Designing a Minibinder for a Bacterial Thioesterase-Like Protein

The target is a bacterial fluoroacetyl-CoA-specific thioesterase-like domain-containing protein, with the sequence: MAKDIPIGARGEAEETVEFKHTLTSHHPELPPVYSTPEMIRLMETAAFHALQPYCEGDEITVGTSINIEHRAASRIGTRVKAEAALESFDGRFYTLRVTARDEKQEIGRGTVGRAVVSIGKFVERMKGGSGSAAREIPRPARENAGLRDDAPPGK

The starting design is a minibinder of 91 residues: QDDDFDSLRINVSRPGEIPSLEEAEAAFREAFAENPDLDADVEFENKDGRTIFTIELNGLEGFPDYDELFDIILDKMDEIFDPAIERLRRR

The site centres on a target strand running from Val62 to His70. The binder's first strand lies alongside it, with Arg9, Asn11 and Ser13 making backbone hydrogen bonds to target Ile66, Ile68 and His70. The binder's N-terminal loop rests near target Arg92 and Phe93, while its second helix reaches target Leu30, Pro37 and Arg41.

All structures and binding outcomes here come from computation, not measurement. Each design is compared with the reference, the best design so far, and every mutation is in the binder.

The first design changes Arg50 to Ser, Tyr66 to Phe and Asp75 to Asn, and is predicted to bind no differently from the starting reference. Ser50 gives up a hydrogen bond to the backbone of target His70, while Asn75 gains one to target His26. Phe66 sits against target Gly63 as tyrosine did, suggesting that the hydroxyl adds little.

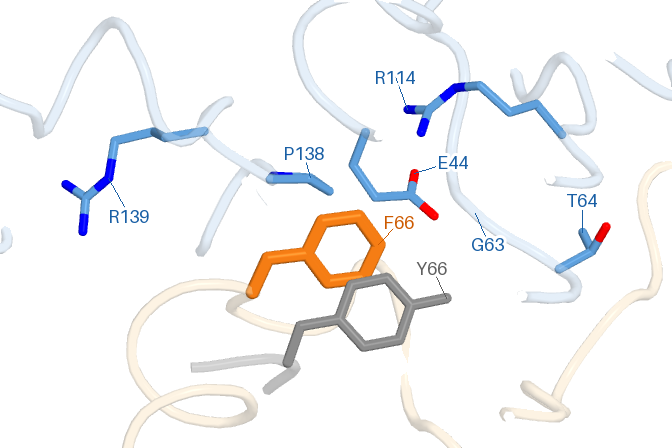
Tyr66 to Phe near target Gly63 and Thr64, with the old side chain gray, the new one orange and target residues blue. Only one of the repeated predictions is pictured each time, with dashes for its possible hydrogen bonds; the text goes by what most predictions agree on, which may be fewer bonds.

With Asp4 to Asn, Phe5 to Glu and Asp67 to Thr, predicted performance is on par with the reference. The loop loses Asp4's salt bridge to target Arg92 and Phe5's packing against target Thr64, Phe93, Ala115 and Val117, while Thr67 only grazes target Val62. The binder shifts and its Asp6 takes over the salt bridge, which may compensate.

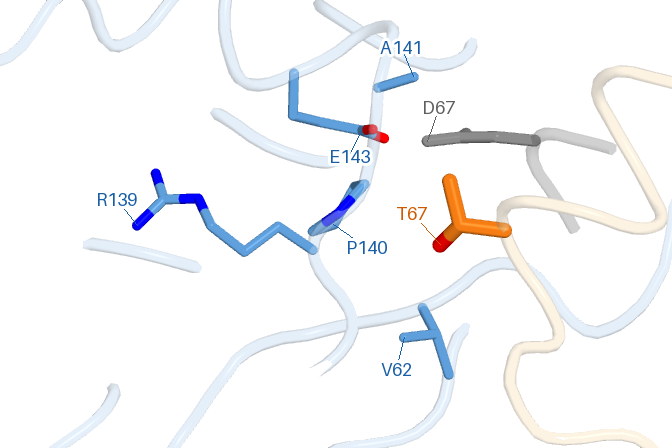
Asp67 to Thr near target Val62 and Arg139, with the old binder laid onto the new pose.

With Leu8 to Phe in place, the target is predicted to be engaged as well as by the reference. In a shifted pose, the ring extends this strand position's contact from target Thr64 to Ser65 and Ile66, and binder Arg14 gains a hydrogen bond to target Thr36. The extra contact brings no evident benefit.

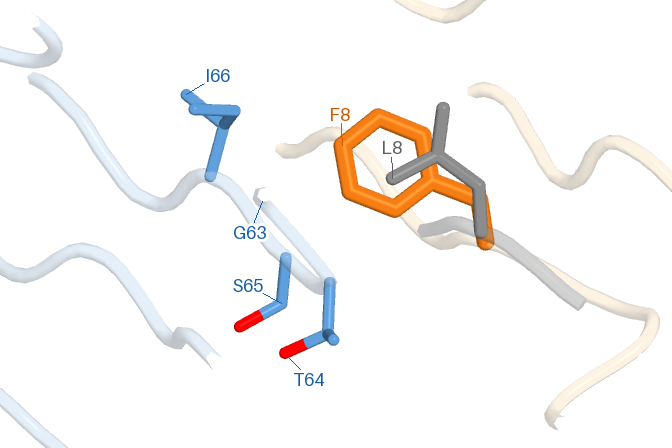
Leu8 to Phe beside target Thr64, Ser65 and Ile66.

For the design with Gln1 to Asn, Phe5 to Leu and Asp78 to Gly, the modelled interface binds better. Asn1 adds a backbone hydrogen bond to target Arg92. Leu5 still touches target Ala115 and Val117 but trades Thr64 and Phe93 for Arg92 and Phe122, and Gly78, in the helix, makes only faint contact. A better-seated loop is plausible, although no single mutation can be credited. This design becomes the reference.

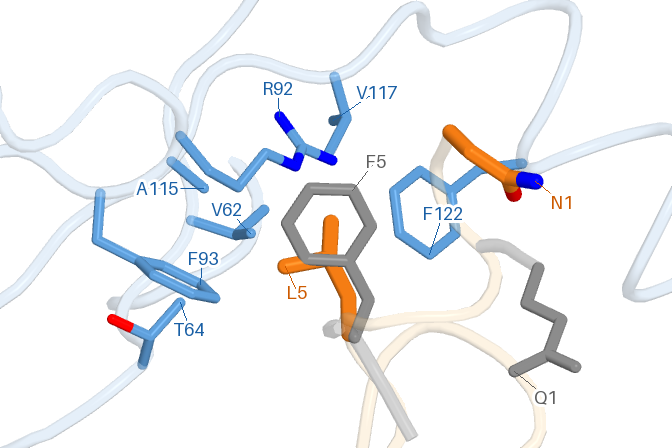
Phe5 to Leu and Gln1 to Asn near target Arg92, Ala115, Val117 and Phe122.

The Ile10 to Lys design performs far worse than the reference in the prediction, and cannot be placed reliably on the target. Ile10 packs against target Ile66 in the middle of the paired strands. Lysine probably brings a charge into a nonpolar environment where it has neither water nor a partner.

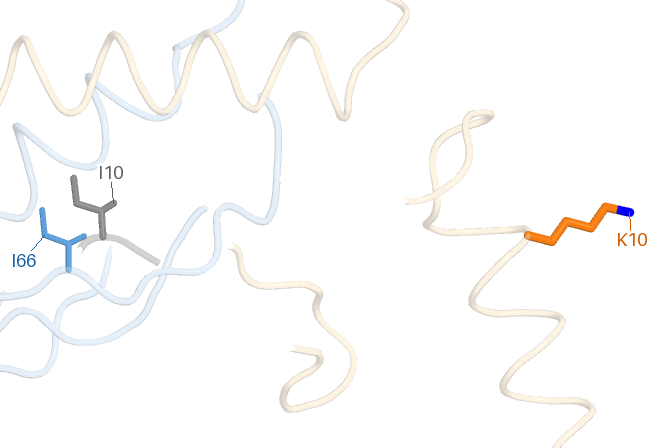
Ile10 to Lys beside target Ile66, with the variant laid onto the earlier pose.

With Met77 to His, the modelled binder engages the target about as well as the reference. Methionine packs from the helix against target Thr36 and Pro37, whereas histidine finds no lasting contact. The pose shifts and binder Ile85 leaves target Leu30, so these helix contacts appear dispensable.

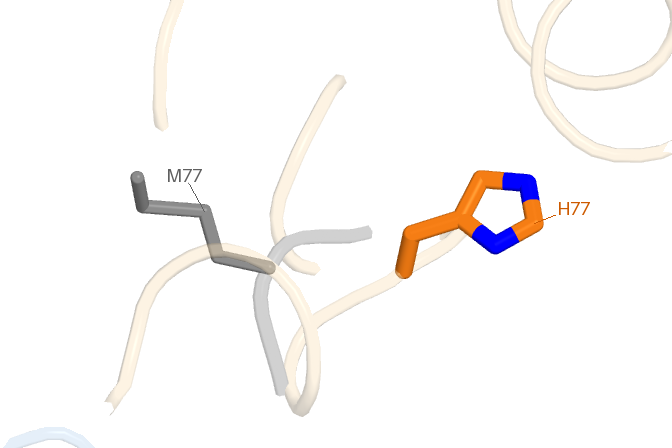
Met77 to His, with the old binder laid onto the new pose and no target residue close enough to draw.

Changing Leu5 to Val, Phe63 to Leu and Gly78 back to Asp leaves predicted binding about the same. Both loop side chains shrink, Val5 keeping only target Val117 and Leu63 only target Phe122. Meanwhile Asp78 packs against target Leu23 and His27, and binder Asp3 forms a salt bridge with target Arg125, so gains may balance losses.

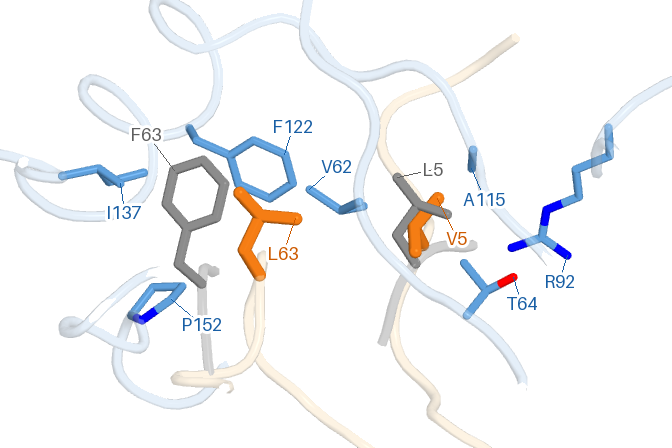
Leu5 to Val and Phe63 to Leu near target Val62, Ala115 and Phe122.

The Leu8 to Thr design is computed to perform on par with the reference. Threonine keeps the packing against target Thr64 and adds a hydrogen bond to its backbone. As the pose shifts, binder Pro64 replaces Phe63 against target Phe122. Position 8 apparently need not be hydrophobic.

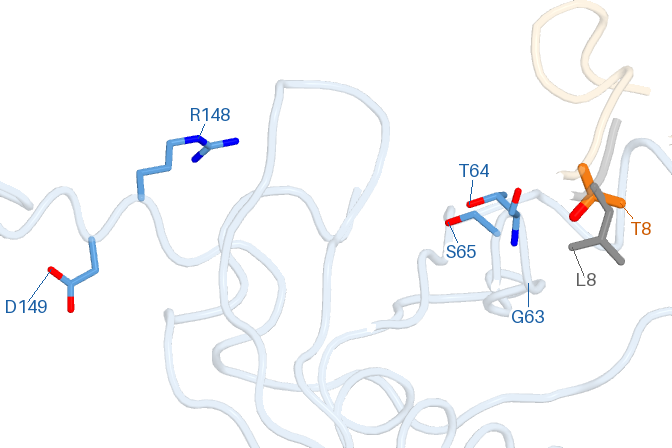
Leu8 to Thr beside target Gly63, Thr64 and Ser65.

With Ile10 to Glu and Arg50 to Thr, predicted engagement is far worse than the reference's, and no dependable pose emerges. The mutations remove both Ile10's packing on target Ile66 and Arg50's bonds to target Glu69 and His70. Since serine was tolerated at position 50 earlier and lysine at position 10 was not, the charge at 10 is the likelier cause.

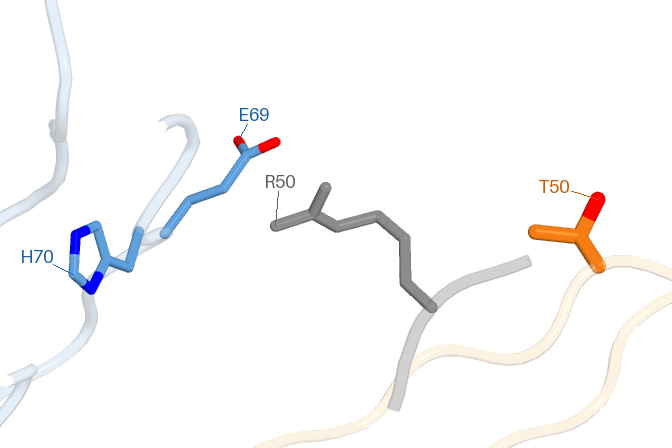
Arg50 to Thr near target Glu69 and His70, with the variant laid onto the earlier pose.

For Val12 to Arg, Gly62 to Ser and Tyr66 to Met, the interface is predicted to bind far worse, and the binder's placement is uncertain. In the reference, Val12 packs against target Ile68, while Gly62 and Tyr66 merely brush the target. A bulky, charged arginine on the same strand face as Ile10 is the natural suspect, but the mutations are not tested separately.

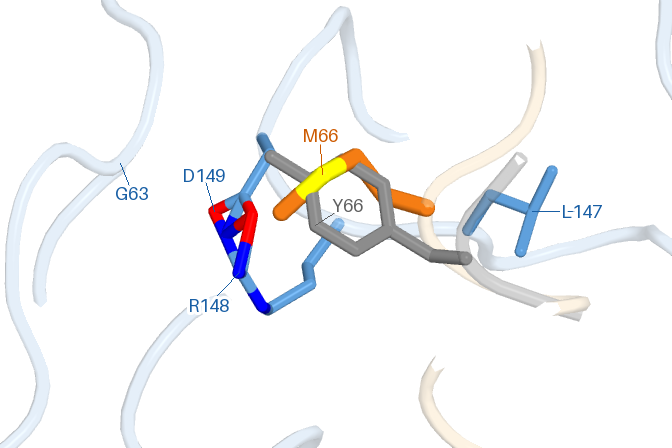
Tyr66 to Met near target Gly63 and Leu147, with the variant laid onto the earlier pose.

Asp3 to Ser, Leu8 to Gln and Met77 to His together give a predicted performance level with the reference. Position 3 has no stable contact either way, Gln8 still packs on target Thr64, and His77 again forfeits target Thr36 and Pro37. In the shifted pose, the helix gains hydrogen bonds to target His26 and His27, perhaps offsetting that loss.

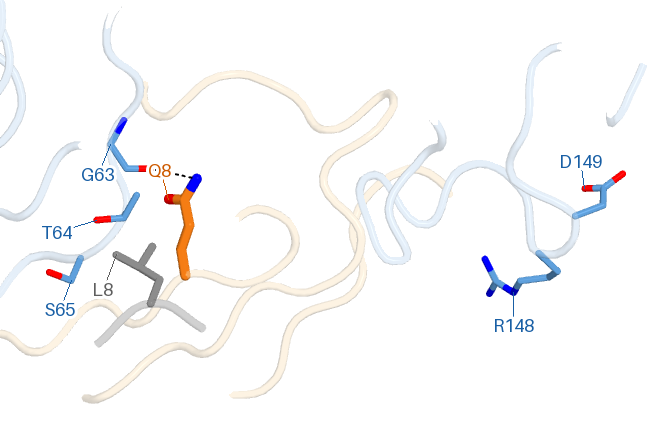
Leu8 to Gln beside target Thr64 and Ser65.

With Asp2 to Pro, Asp4 to Val and Ile85 to Val, the target is expected to be engaged as well as by the reference. Both salt bridges to target Arg92 disappear, though Val4 makes a backbone hydrogen bond to it, and the shorter Val85 no longer reaches target Leu30. Exposed salt bridges compete with water, which may explain why their loss is tolerated.

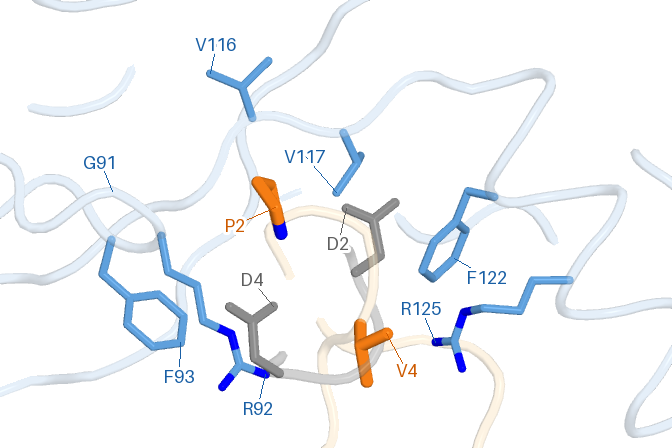
Asp2 to Pro and Asp4 to Val near target Arg92, Val116 and Val117.

For Ile10 to Val with Arg14 to Lys, the computed interface binds better. Each keeps its predecessor's contact, Val10 packing on target Ile66 and Lys14 hydrogen bonding to target Thr36. The binder shifts, however, gaining a salt bridge from Asp75 to target Arg41 and hydrogen bonds from Asp82 to target Thr36 and from Asp2 to the backbone of target Ser118. Binder Val12 and Ile85 leave target Ile68 and Leu30. The smaller side chains may permit a better overall seating, and the pair is carried forward in the new reference.

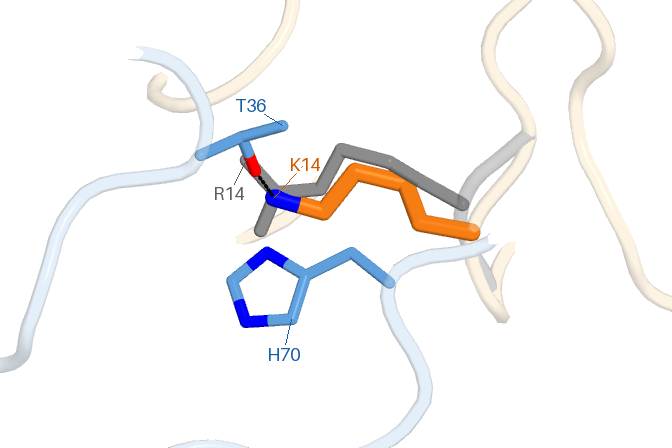
Arg14 to Lys near target Thr36 and His70.

The design with Leu5 to Ile, Arg9 to Lys and Glu79 to Asp is predicted to match this reference. Ile5 exchanges target Phe93 for Thr64, Lys9 keeps the backbone hydrogen bonds to target Thr64 and Ile66, and position 79 remains marginal. All three mutations conserve side-chain chemistry.

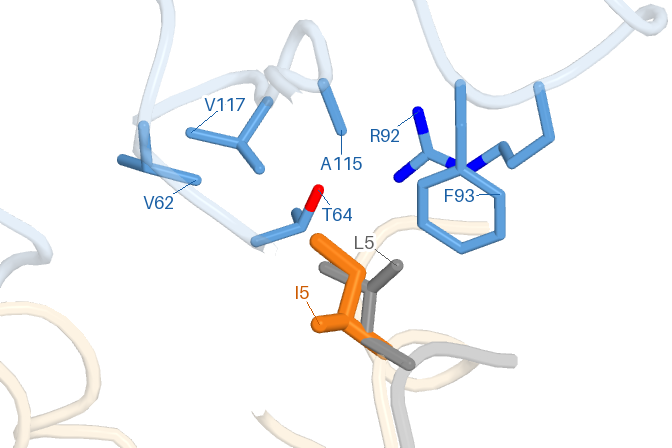
Leu5 to Ile near target Thr64, Arg92, Phe93 and Ala115.

With Phe70 to Ala and Pro83 to Asp, modelled engagement is about equal to the reference's. Ala70 hardly reaches target Ile66, where the ring had packed, and Asp83 loses proline's contacts with target His27 and Leu30. The pose shifts and further helix contacts go, although binder Asp82 now meets target Leu30. The contacts do not explain why so much loss is tolerated.

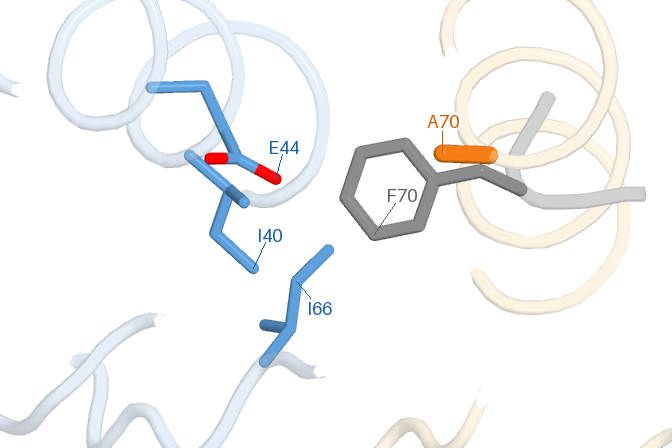
Phe70 to Ala near target Ile40, Glu44 and Ile66.

For Arg9 to Ile with Arg87 to Tyr, the interface is predicted to bind worse. Ile9 preserves the strand's backbone hydrogen bonds, but Tyr87 loses the helix's salt bridge to target Glu29. The pose also shifts, separating binder Asp2 from target Ser118. The lost salt bridge may be responsible, though a contribution from position 9 cannot be excluded.

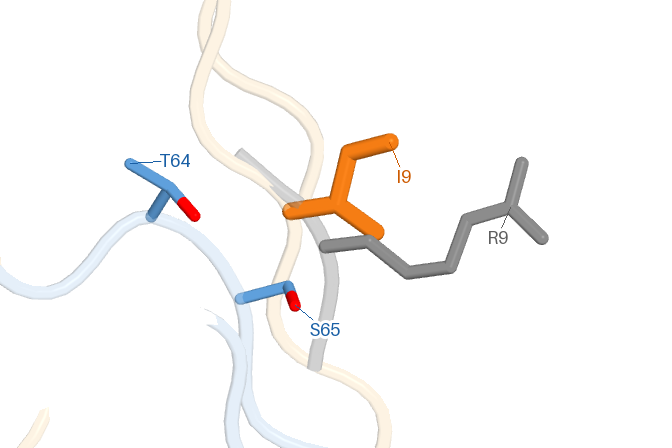
Arg9 to Ile beside target Thr64 and Ser65.

The Asp71 to Glu design performs better than the reference in the prediction. Both acids form a salt bridge from the helix to target Arg41, and binder Leu5 and Tyr66 actually lose contacts with target Ala115 and Thr64. The contacts alone do not explain the gain, but glutamate's extra methylene may reach the arginine with less strain. The mutation is kept.

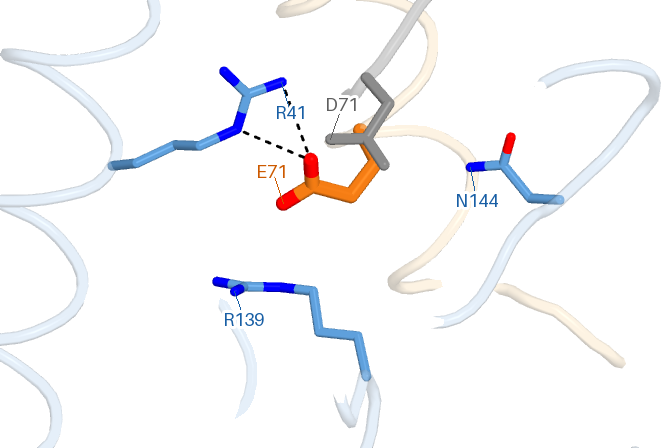
Asp71 to Glu near target Arg41, Arg139 and Asn144.

This last design is the best overall, with a confidently modelled interface and far better predicted binding than the start. It carries Gln1 to Asn, Phe5 to Leu, Ile10 to Val, Arg14 to Lys, Asp71 to Glu and Asp78 to Gly.

Its sequence is: NDDDLDSLRVNVSKPGEIPSLEEAEAAFREAFAENPDLDADVEFENKDGRTIFTIELNGLEGFPDYDELFEIILDKMGEIFDPAIERLRRR

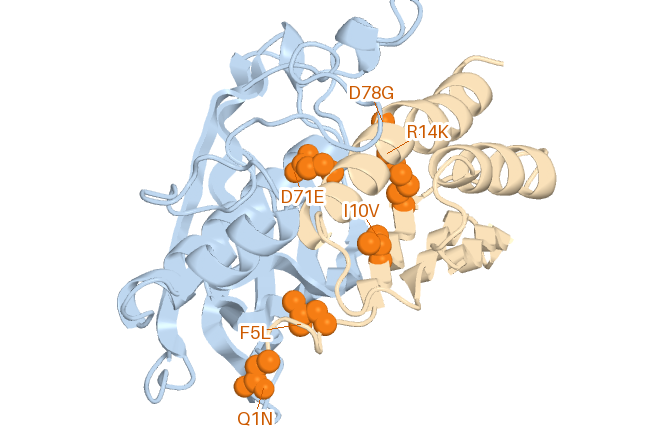
The final complex, with the target pale blue, the binder pale orange and side chains that differ from the start as orange spheres.

For this target, the predictions favor a binder strand that pairs through positions 9, 11 and 13 with the target backbone from Thr64 to His70. Position 10 suits a compact, branched hydrophobic residue against target Ile66, and position 12, finally against target Ile40, probably needs the same. Charge at either position is best avoided, with the clearest evidence at 10.

Along the binder's helix, the predictions favor glutamate over aspartate at 71, opposite target Arg41, and less certainly arginine at 87, opposite target Glu29. Position 8 accepts aromatic, aliphatic or polar side chains, and the N-terminal loop and positions 70 and 77 tolerate considerable change. Extra bulk or contacts alone are no sure route to better predicted binding.